# Editing a nanobody against an Actinomycetes reductase C-terminal domain-containing protein

The target is a reductase C-terminal domain-containing protein from Actinomycetes.

Target sequence, possibly a single domain of the protein: MPNPVPGSPAAERIRLESVNNAIEHAKVAAYSLMGRSEEYAGIPWFWSNQGDIKLQIAGLSTGYDQTVVRHDTERGKFSVLYYRDGQIIAADCANSPLDFMAVKQALSKGKNIDADAAADVSTMLKTLIA

Starting nanobody, numbered sequentially rather than by an antibody scheme: QVQLQESGGGLVQAGGSLRLSCAASGYTSNINVMGWYRQAPGKEREFVAAIDYDGDTDYADSVKGRFTISRDNAKNTVYLQMNSLKPEDTAVYYCAAHDFRLPDYGYWGQGTQVTVSS

Computed backbone of the complex, before any changes:
């Protein structure tokens, strides 16, 4: 395959696939090794740099029954929010530190972020903590 | 490590404007979010606004449309432009910074007083 032109739709799809691969790799490392996982206020979290991707993970997604994807292709930002019975339990945040900080806060305070409202990428997650 | 210095607080009449500044110094290369919190007497510290390294912003509902956060990367400085001030905005305003490798804000300024008189 020829190299896609920077900024083209093909280049953005390859970039998104890189983010998904980085997230899956980080999850395997965090669950298997625990070496760089740290708890803050009883909530597990993890960070990693993988090329251009700054990944931050809050909570453990084990047992989720629903996800919400937040993707801002123009900024290269990508978050996956994990839910169980309507309650947020974890998030994988790539280049999305505001999403990470909001979810970590909700988890540490035992609060929630409504899944339907969070699906709107233009909505700031911190405003949804309830 | 990282030091944060706020400035620009003061006394202003309701309806007025102030611009707060927060200059970061030290080892700032991993700072990924800077923001403002405030604390009024007898109340908990509350979120006001934040800006990340890509320029994405977040605001508390109570200040949306009146306050604007911005940044000058060359000066490692963030600003809070506060317009249409109300007596309820009276508080000590704290700058905060988040290092990518930490789970939360790791650095806080000393605070600057904002007083809005009727």
């Amino acid at each position: 395959m020829p190299n896609p032109v920077p900024g083209s739709p093909a280049a953005e799809r390859i970039r998104l696939e890189s983010v998904n691969n980085a997230i899956e790799h980080a999850k395997v490392a965090a669950y298997s090794l625990m070496g760089r996982s740290e708890e803050y206020a009883g909530i597990p979290w993890f960070w990693s740099n993988q090329g251009d991707i700054k990944l931050q993970i809050a909570g453990l997604s084990t047992g989720y029954d629903q996800t919400v994807v937040r993707h801002d292709t123009e900024r290269g930002k990508f978050s996956v929010l994990y839910y169980r019975d309507g309650q947020i339990i974890a998030a994988d945040c790539a280049n999305s530190p505001l999403d990470f900080m909001a979810v970590k806060q909700a988890l540490s305070k035992g609060k929630n972020i409504d899944a339907d409202a969070a699906a709107d990428v233009s909505t700031m997650l911190k405003t949804l903590i309830a | 490590q990282v030091q944060l210095q706020e400035s620009g607080g003061g006394l202003v009449q309701a309806g007025g404007s102030l611009r707060l500044s927060c200059a970061a110094s030290g080892y700032t290369s991993n700072i990924n979010v800077m923001g403002w919190y405030r604390q009024a007497p007898g109340k908990e510290r509350e979120f006001v606004a934040a800006i990340d390294y890509d320029g994405d912003t977040d605001y508390a509902d109570s200040v949306k449309g009146r306050f604007t956060i911005s940044r000058d990367n060359a000066k490692n400085t963030v600003y809070l432009q506060m317009n249409s001030l109300k007596p309820e905005d009276t508080a000590v305003y704290y700058c905060a910074a988040h290092d990518f490798r930490l789970p939360d804000y790791g650095y806080w300024g000393q605070g600057t007083q904002v007083t809005v008189s009727s």

Every structure and every change in binding described here is computationally predicted, not measured.

## Candidate 1: F100H

The starting nanobody is the first reference. F100H places histidine at its CDR3 residue Phe100, which lies against target Trp47, Ser48, Asn49, Lys54, Leu55 and Gln56 and forms a backbone hydrogen bond with Gln56.

The calculation has no clear preference, so the reference stays. Histidine keeps the backbone bond and adds a hydrogen bond to target Asn49, but gives up the broad packing. The polar gain may roughly offset that loss.

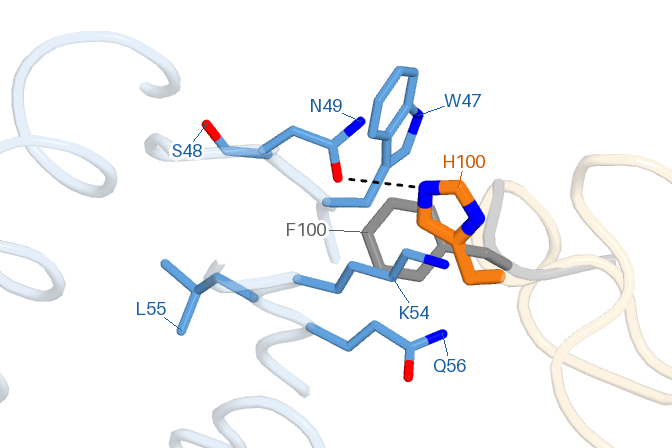
F100H with target Trp47, Asn49, Lys54 and Gln56, showing the old side chain in gray, the new one in orange and target residues in blue. The close-ups each come from a single predicted structure, whose polar contacts are dashed; the text counts only contacts that most of the models share.

## Candidate 2: D52E

In the binder's CDR2, Asp52 forms a salt bridge with target Lys77 and touches target Pro97. D52E lengthens this acid by a methylene group.

The edit is neither favored nor disfavored, and Asp52 remains. Glutamate makes the same salt bridge and the same Pro97 contact, which suggests that the site tolerates extra length when the charge is preserved.

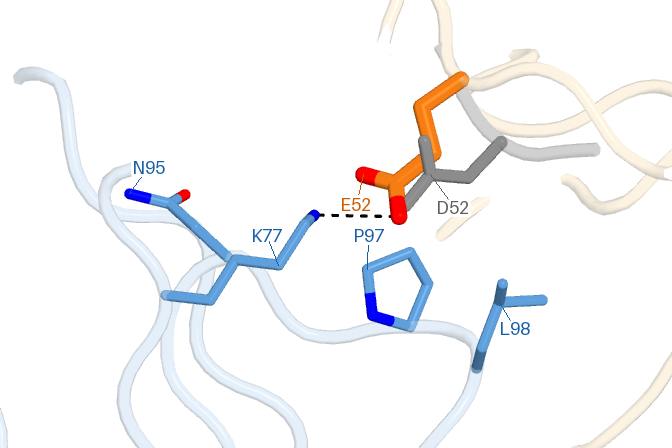
D52E beside target Lys77, Asn95, Pro97 and Leu98.

## Candidate 3: D58E

D58E applies the same lengthening to binder Asp58, a CDR2 residue that rests against target Met124.

This candidate comes out about level with the reference and is set aside. Glutamate reaches target Leu98 and Lys126 as well as Met124, so touching more of the target does not by itself improve predicted binding.

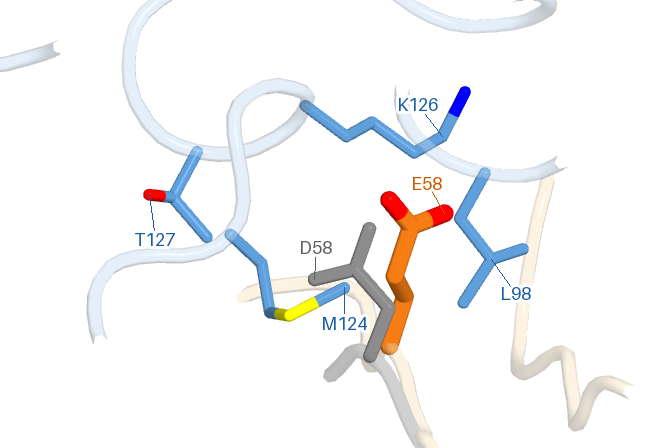
D58E with target Leu98, Met124, Lys126 and Thr127.

## Candidate 4: N32D

Binder Asn32, in CDR1, sits against target Pro97. N32D turns its amide into a negatively charged group of almost the same shape.

The edit is favored by the calculation, and this candidate becomes the reference. Asp32 still touches Pro97 and gains no new partner, while binder Pro103 loses contact with target Tyr40. These contacts do not explain the gain, although longer-range attraction to the target's lysines is one possibility.

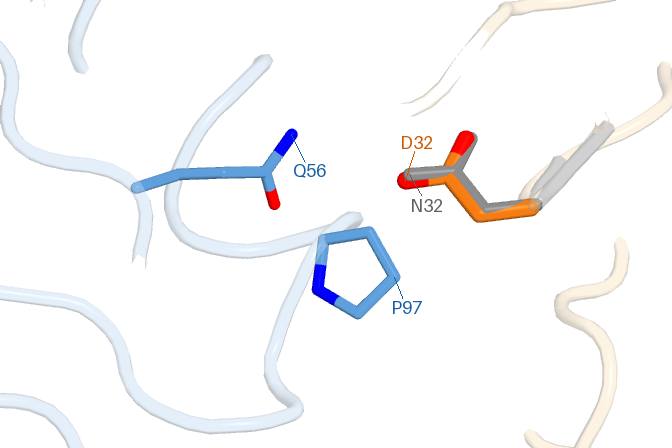
N32D near target Gln56 and Pro97.

## Candidate 5: L102R

L102R introduces a long, positive side chain at CDR3 residue Leu102, which only grazes target Trp45 and the target's own Phe100.

The calculation is indifferent, and leucine is retained. Arginine brushes the same residues just as lightly. A side chain this marginal to the interface probably has little influence on it.

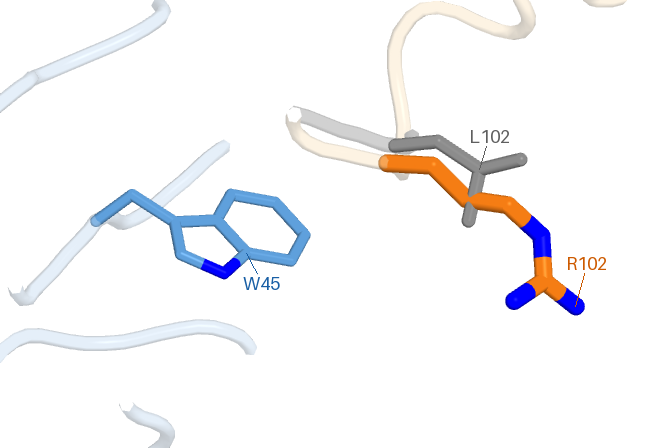
L102R next to target Trp45.

## Candidate 6: D58V

D58V replaces binder Asp58, the acid resting on target Met124, with a small, branched hydrophobic residue.

The calculation strongly favors it, and the reference now carries both N32D and D58V. Valine lies against target Met124 and Lys126, while binder Tyr53 and Asp56 lose some packing. Glutamate also reaches Met124 and Lys126 without benefit, so the likely difference is chemical. Methionine and the hydrocarbon stem of lysine suit a nonpolar neighbor, whereas a carboxylate may pay a price for shedding water there.

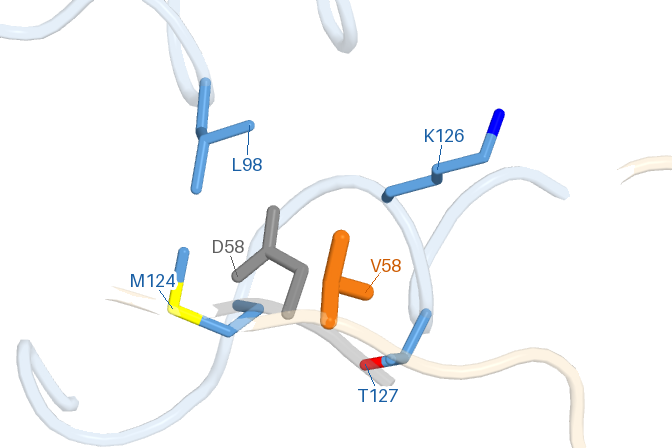
D58V among target Leu98, Met124, Lys126 and Thr127.

## Candidate 7: R101L

Arg101, in the binder's CDR3, leans on target Trp47. R101L substitutes a shorter, uncharged side chain.

This edit is disfavored by the calculation and is dropped. Leucine still touches Trp47, and binder Asp104 even gains a salt bridge with target Lys104, so the contacts offer no clear cause. Arginine's flat, charged tip may suit the tryptophan ring in a way that leucine cannot match.

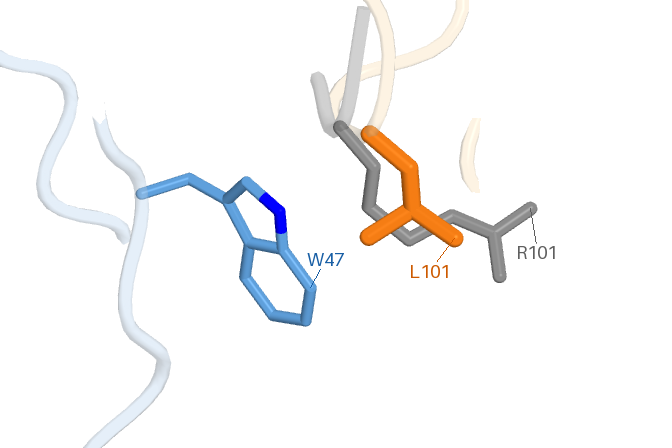
R101L beside target Trp47.

## Candidate 8: D52V

In the current reference, binder Asp52 pairs with target Lys77 and touches target Pro97 and Leu98. D52V exchanges the acid for valine.

The candidate is strongly disfavored, leaving the reference unchanged. Valine preserves the Pro97 and Leu98 contacts but cannot form the salt bridge, and binder Phe47 and Val58 both lose touch with target Lys126. The missing charge pair is the likely cause. The same substitution helps at position 58, where the aspartate has no salt bridge to lose.

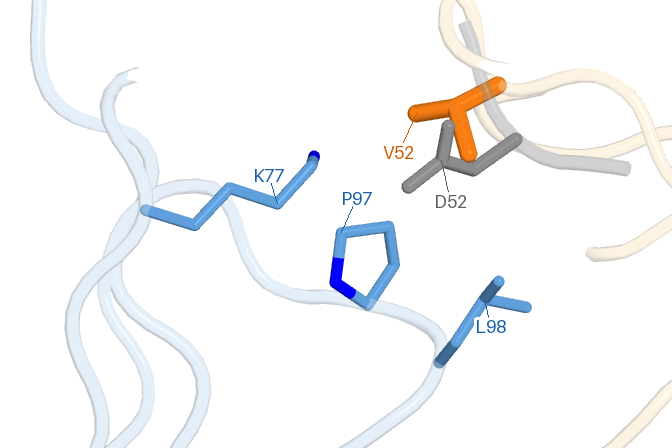
D52V with target Lys77, Pro97 and Leu98.

## Candidate 9: Y105R

Y105R puts arginine in place of CDR3 residue Tyr105, which lies against target Met101.

The calculation disfavors this by a wide margin, and tyrosine stays. Arginine finds no stable partner on the target, and the loop's other contacts shift: binder Pro103 meets target Phe100 and Lys104, while binder Phe100 leaves target Asn49. An aromatic ring probably covers the methionine better than a flexible cation does, and may also help position CDR3.

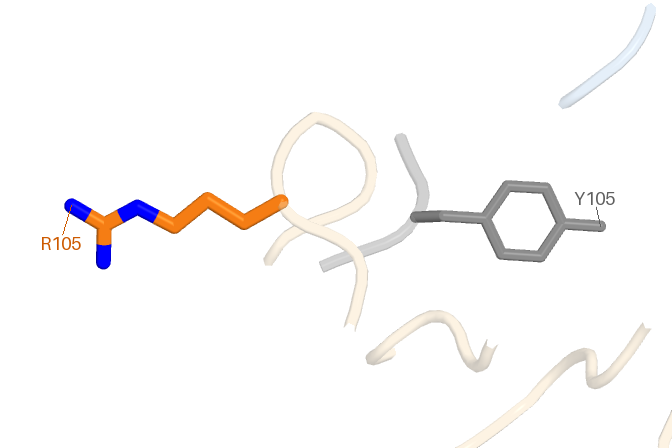
Y105R with the old binder laid onto the new pose and no target residue near enough to be drawn.

## Candidate 10: D54W

Binder Asp54, in CDR2, forms a salt bridge with target Lys77 and a backbone hydrogen bond with target Arg75. D54W installs a large aromatic ring.

Neither version is clearly favored, so the reference keeps aspartate. Tryptophan retains the backbone bond and spreads across target Arg75, Lys77, Asn95 and Pro97. This added surface plausibly makes up for the lost salt bridge.

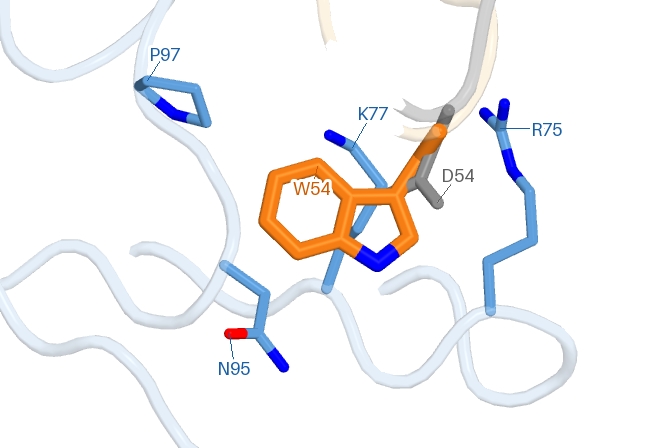
D54W alongside target Arg75, Lys77, Asn95 and Pro97.

## Candidate 11: D32Y

Binder Asp32 touches target Pro97 and, in the current reference, also hydrogen-bonds to target Gln56. D32Y makes this CDR1 residue bulky and neutral.

The edit is heavily disfavored by the calculation and is not carried forward. Tyrosine gives up both partners and touches target Lys54 instead. Since aspartate also outperforms asparagine here, the position appears to prefer a compact side chain with a negative charge.

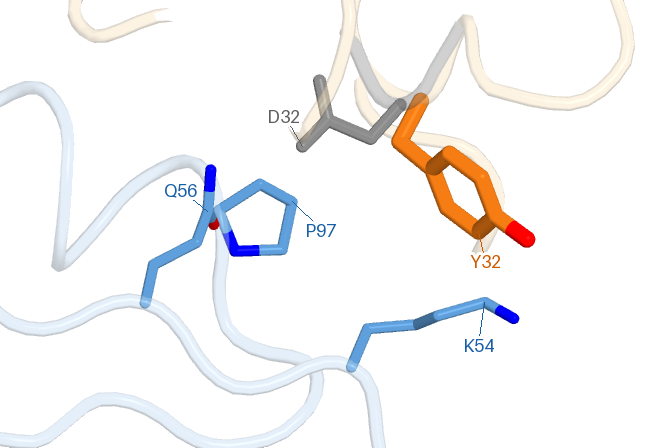
D32Y near target Lys54, Gln56 and Pro97.

## Candidate 12: R101P

R101P replaces binder Arg101, the neighbor of target Trp47, with proline, whose ring restricts the backbone.

The calculation disfavors the candidate, and Arg101 remains. Proline still touches Trp47 and makes backbone hydrogen bonds with target Trp45 and Gln56. Binder Leu102 also gains a backbone bond to Gln56, while binder Phe100 loses its own. That rearrangement may carry a cost, but leucine falls short too, so the simplest inference is that arginine itself contributes.

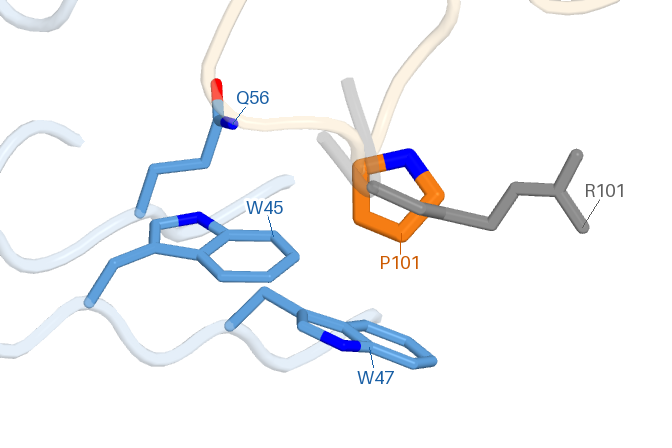
R101P with target Trp45, Trp47 and Gln56.

## Candidate 13: D52M

D52M puts flexible, neutral methionine at binder Asp52, which forms a salt bridge with target Lys77 beside target Pro97 and Leu98.

It is strongly disfavored, and the reference stands. Methionine touches Lys77, Pro97 and Leu98, but the salt bridge is gone, and binder Phe47 and Val58 again part from target Lys126. Merely touching Lys77 seems to be no substitute for pairing with its charge from this position.

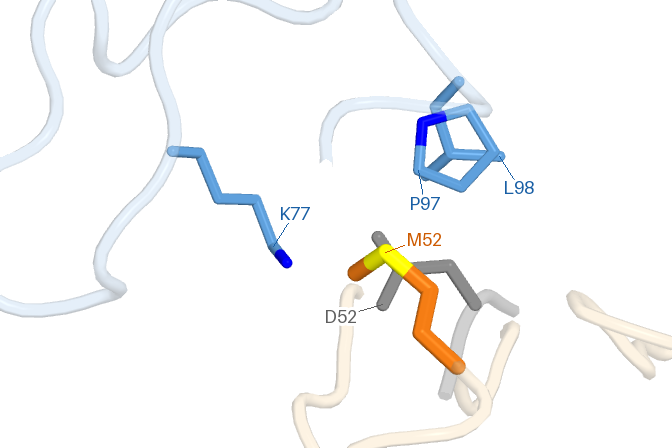
D52M beside target Lys77, Pro97 and Leu98.

## Candidate 14: F100P

Binder Phe100 now nestles among target Trp47, Asn49, Lys54 and Gln56, with its backbone hydrogen bond to Gln56. F100P substitutes proline.

By a large margin, the calculation disfavors the edit, and it is discarded. Proline only skims target Trp45 and Gln56. It has neither an aromatic ring nor a backbone NH, and the loss of packing and hydrogen bonding together probably accounts for the result.

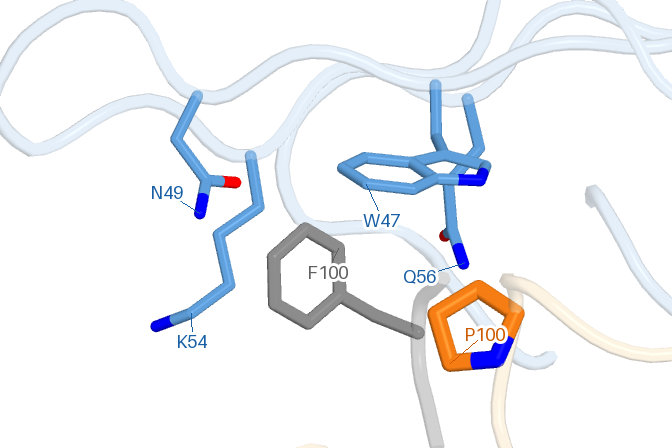
F100P with target Trp47, Asn49, Lys54 and Gln56.

## Candidate 15: D56F

CDR2 residue Asp56 forms salt bridges with target Arg75 and Lys77. D56F trades its carboxylate for a phenyl ring.

This candidate is disfavored by the calculation, so Asp56 is kept. Phenylalanine lies against the same basic residues but cannot balance their charge. Unlike tryptophan at position 54, it reaches no additional target residues, which may be why the trade does not break even.

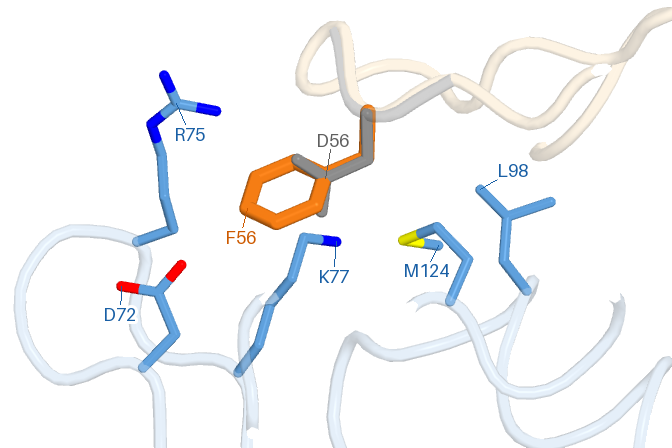
D56F among target Asp72, Arg75, Lys77, Leu98 and Met124.

## Candidate 16: D52L

D52L replaces binder Asp52, the partner of target Lys77 and neighbor of target Pro97 and Leu98, with a nonpolar residue of similar branching.

The calculation strongly disfavors it, and the reference is unchanged. The modelled placement of the nanobody is too uncertain for contacts to be read. The outcome nevertheless agrees with those for valine and methionine, suggesting that position 52 needs its charge.

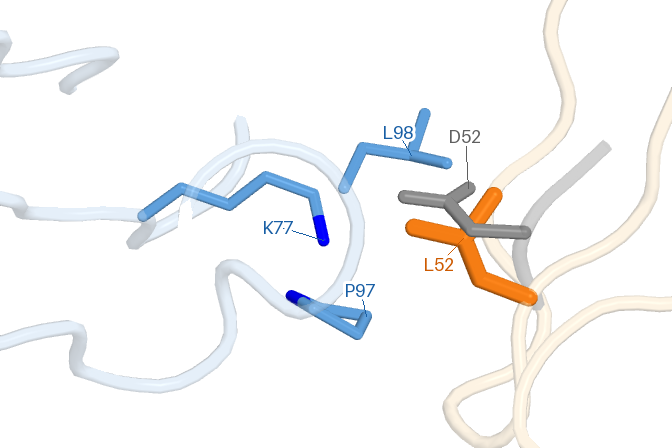
D52L with target Lys77, Pro97 and Leu98.

## Candidate 17: Y53N

Binder Tyr53, in CDR2, touches target Pro97. Y53N swaps its ring for a small amide.

Predicted binding is essentially unchanged, and tyrosine stays. Asparagine makes no lasting contact with the target, while binder Pro103 picks up one with target Lys104. The tyrosine's contact probably contributes little, perhaps because binder Asp32, Val33 and Asp52 also touch Pro97.

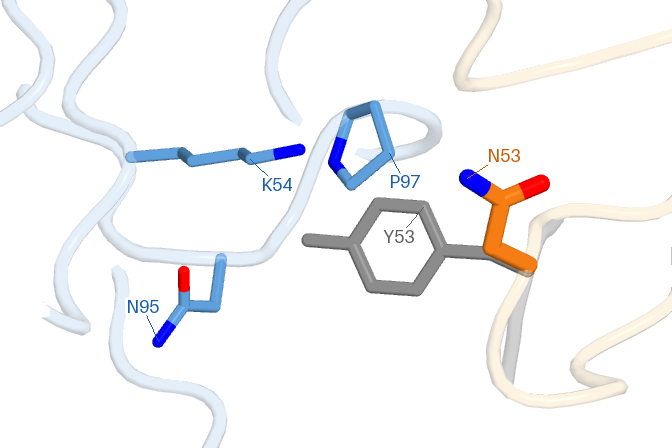
Y53N near target Lys54, Asn95 and Pro97.

## Candidate 18: F100L

F100L places an aliphatic side chain at binder Phe100, which contacts target Trp47, Asn49, Lys54 and Gln56.

The edit is sharply disfavored by the calculation and is not adopted. Leucine is modelled at a different patch, against target Pro97, Phe100 and Met101, with a backbone hydrogen bond to target Lys104. Binder Asp32 meanwhile gains a salt bridge with target Lys54. Because histidine is tolerated while proline and leucine are not, a flat aromatic ring seems necessary to seat this part of CDR3.

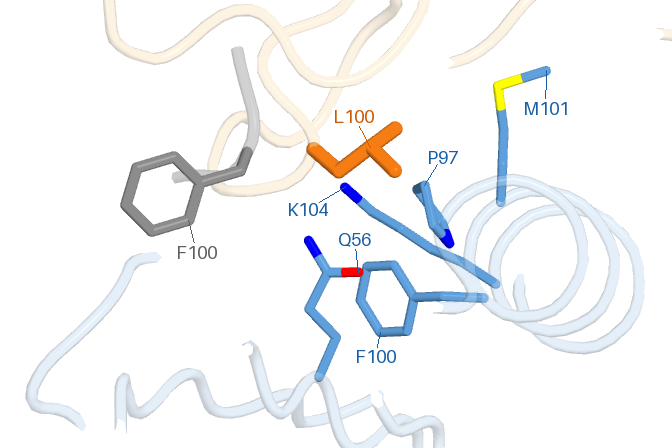
F100L with the old binder laid onto the new pose, showing target Gln56, Pro97, Phe100, Met101 and Lys104.

## The resulting design

The best design overall is candidate 6, which combines N32D and D58V. The calculation strongly favors it over the starting nanobody, and its interface is predicted with confidence.

Final sequence: QVQLQESGGGLVQAGGSLRLSCAASGYTSNIDVMGWYRQAPGKEREFVAAIDYDGDTVYADSVKGRFTISRDNAKNTVYLQMNSLKPEDTAVYYCAAHDFRLPDYGYWGQGTQVTVSS

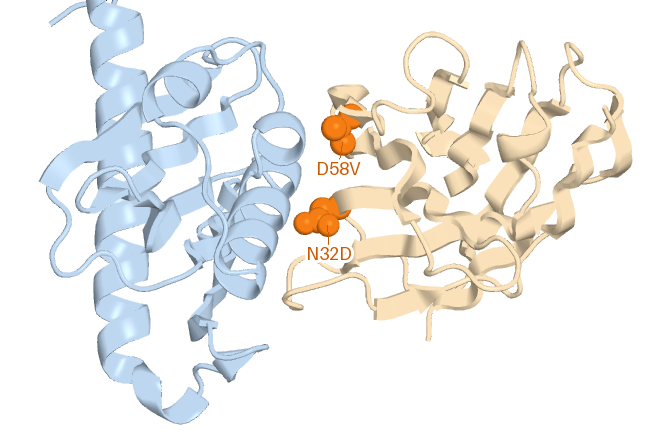
The whole final complex, with the target in pale blue, the binder in pale orange and the side chains that differ from the start as orange spheres.

## What this target wants from a binder

The predictions favor an acidic CDR2 facing target Arg75 and Lys77. Binder position 52 is the most demanding of these acids, accepting aspartate or glutamate but none of the nonpolar residues tried. Position 56 prefers aspartate to phenylalanine, whereas position 54 can exchange its salt bridge for broad tryptophan packing. At position 58, next to target Met124, the preference reverses, and valine is favored over an acid.

In CDR1, the predictions favor a small acid at position 32, near target Gln56 and Pro97. In CDR3, they favor an aromatic ring at position 100 with its backbone bonded to target Gln56, arginine at 101 against target Trp47, and tyrosine at 105 against target Met101. Binder positions 53 and 102 look more permissive, although each is judged on a single substitution.

The changes to avoid, according to these predictions, are making position 52 or 56 nonpolar, putting a bulky ring at 32, removing the aromatic ring at 100 or 105, and replacing Arg101 with leucine or proline. New contacts alone are a poor guide, and the calculation appears to respond more to how well each side chain's chemistry matches the patch it faces.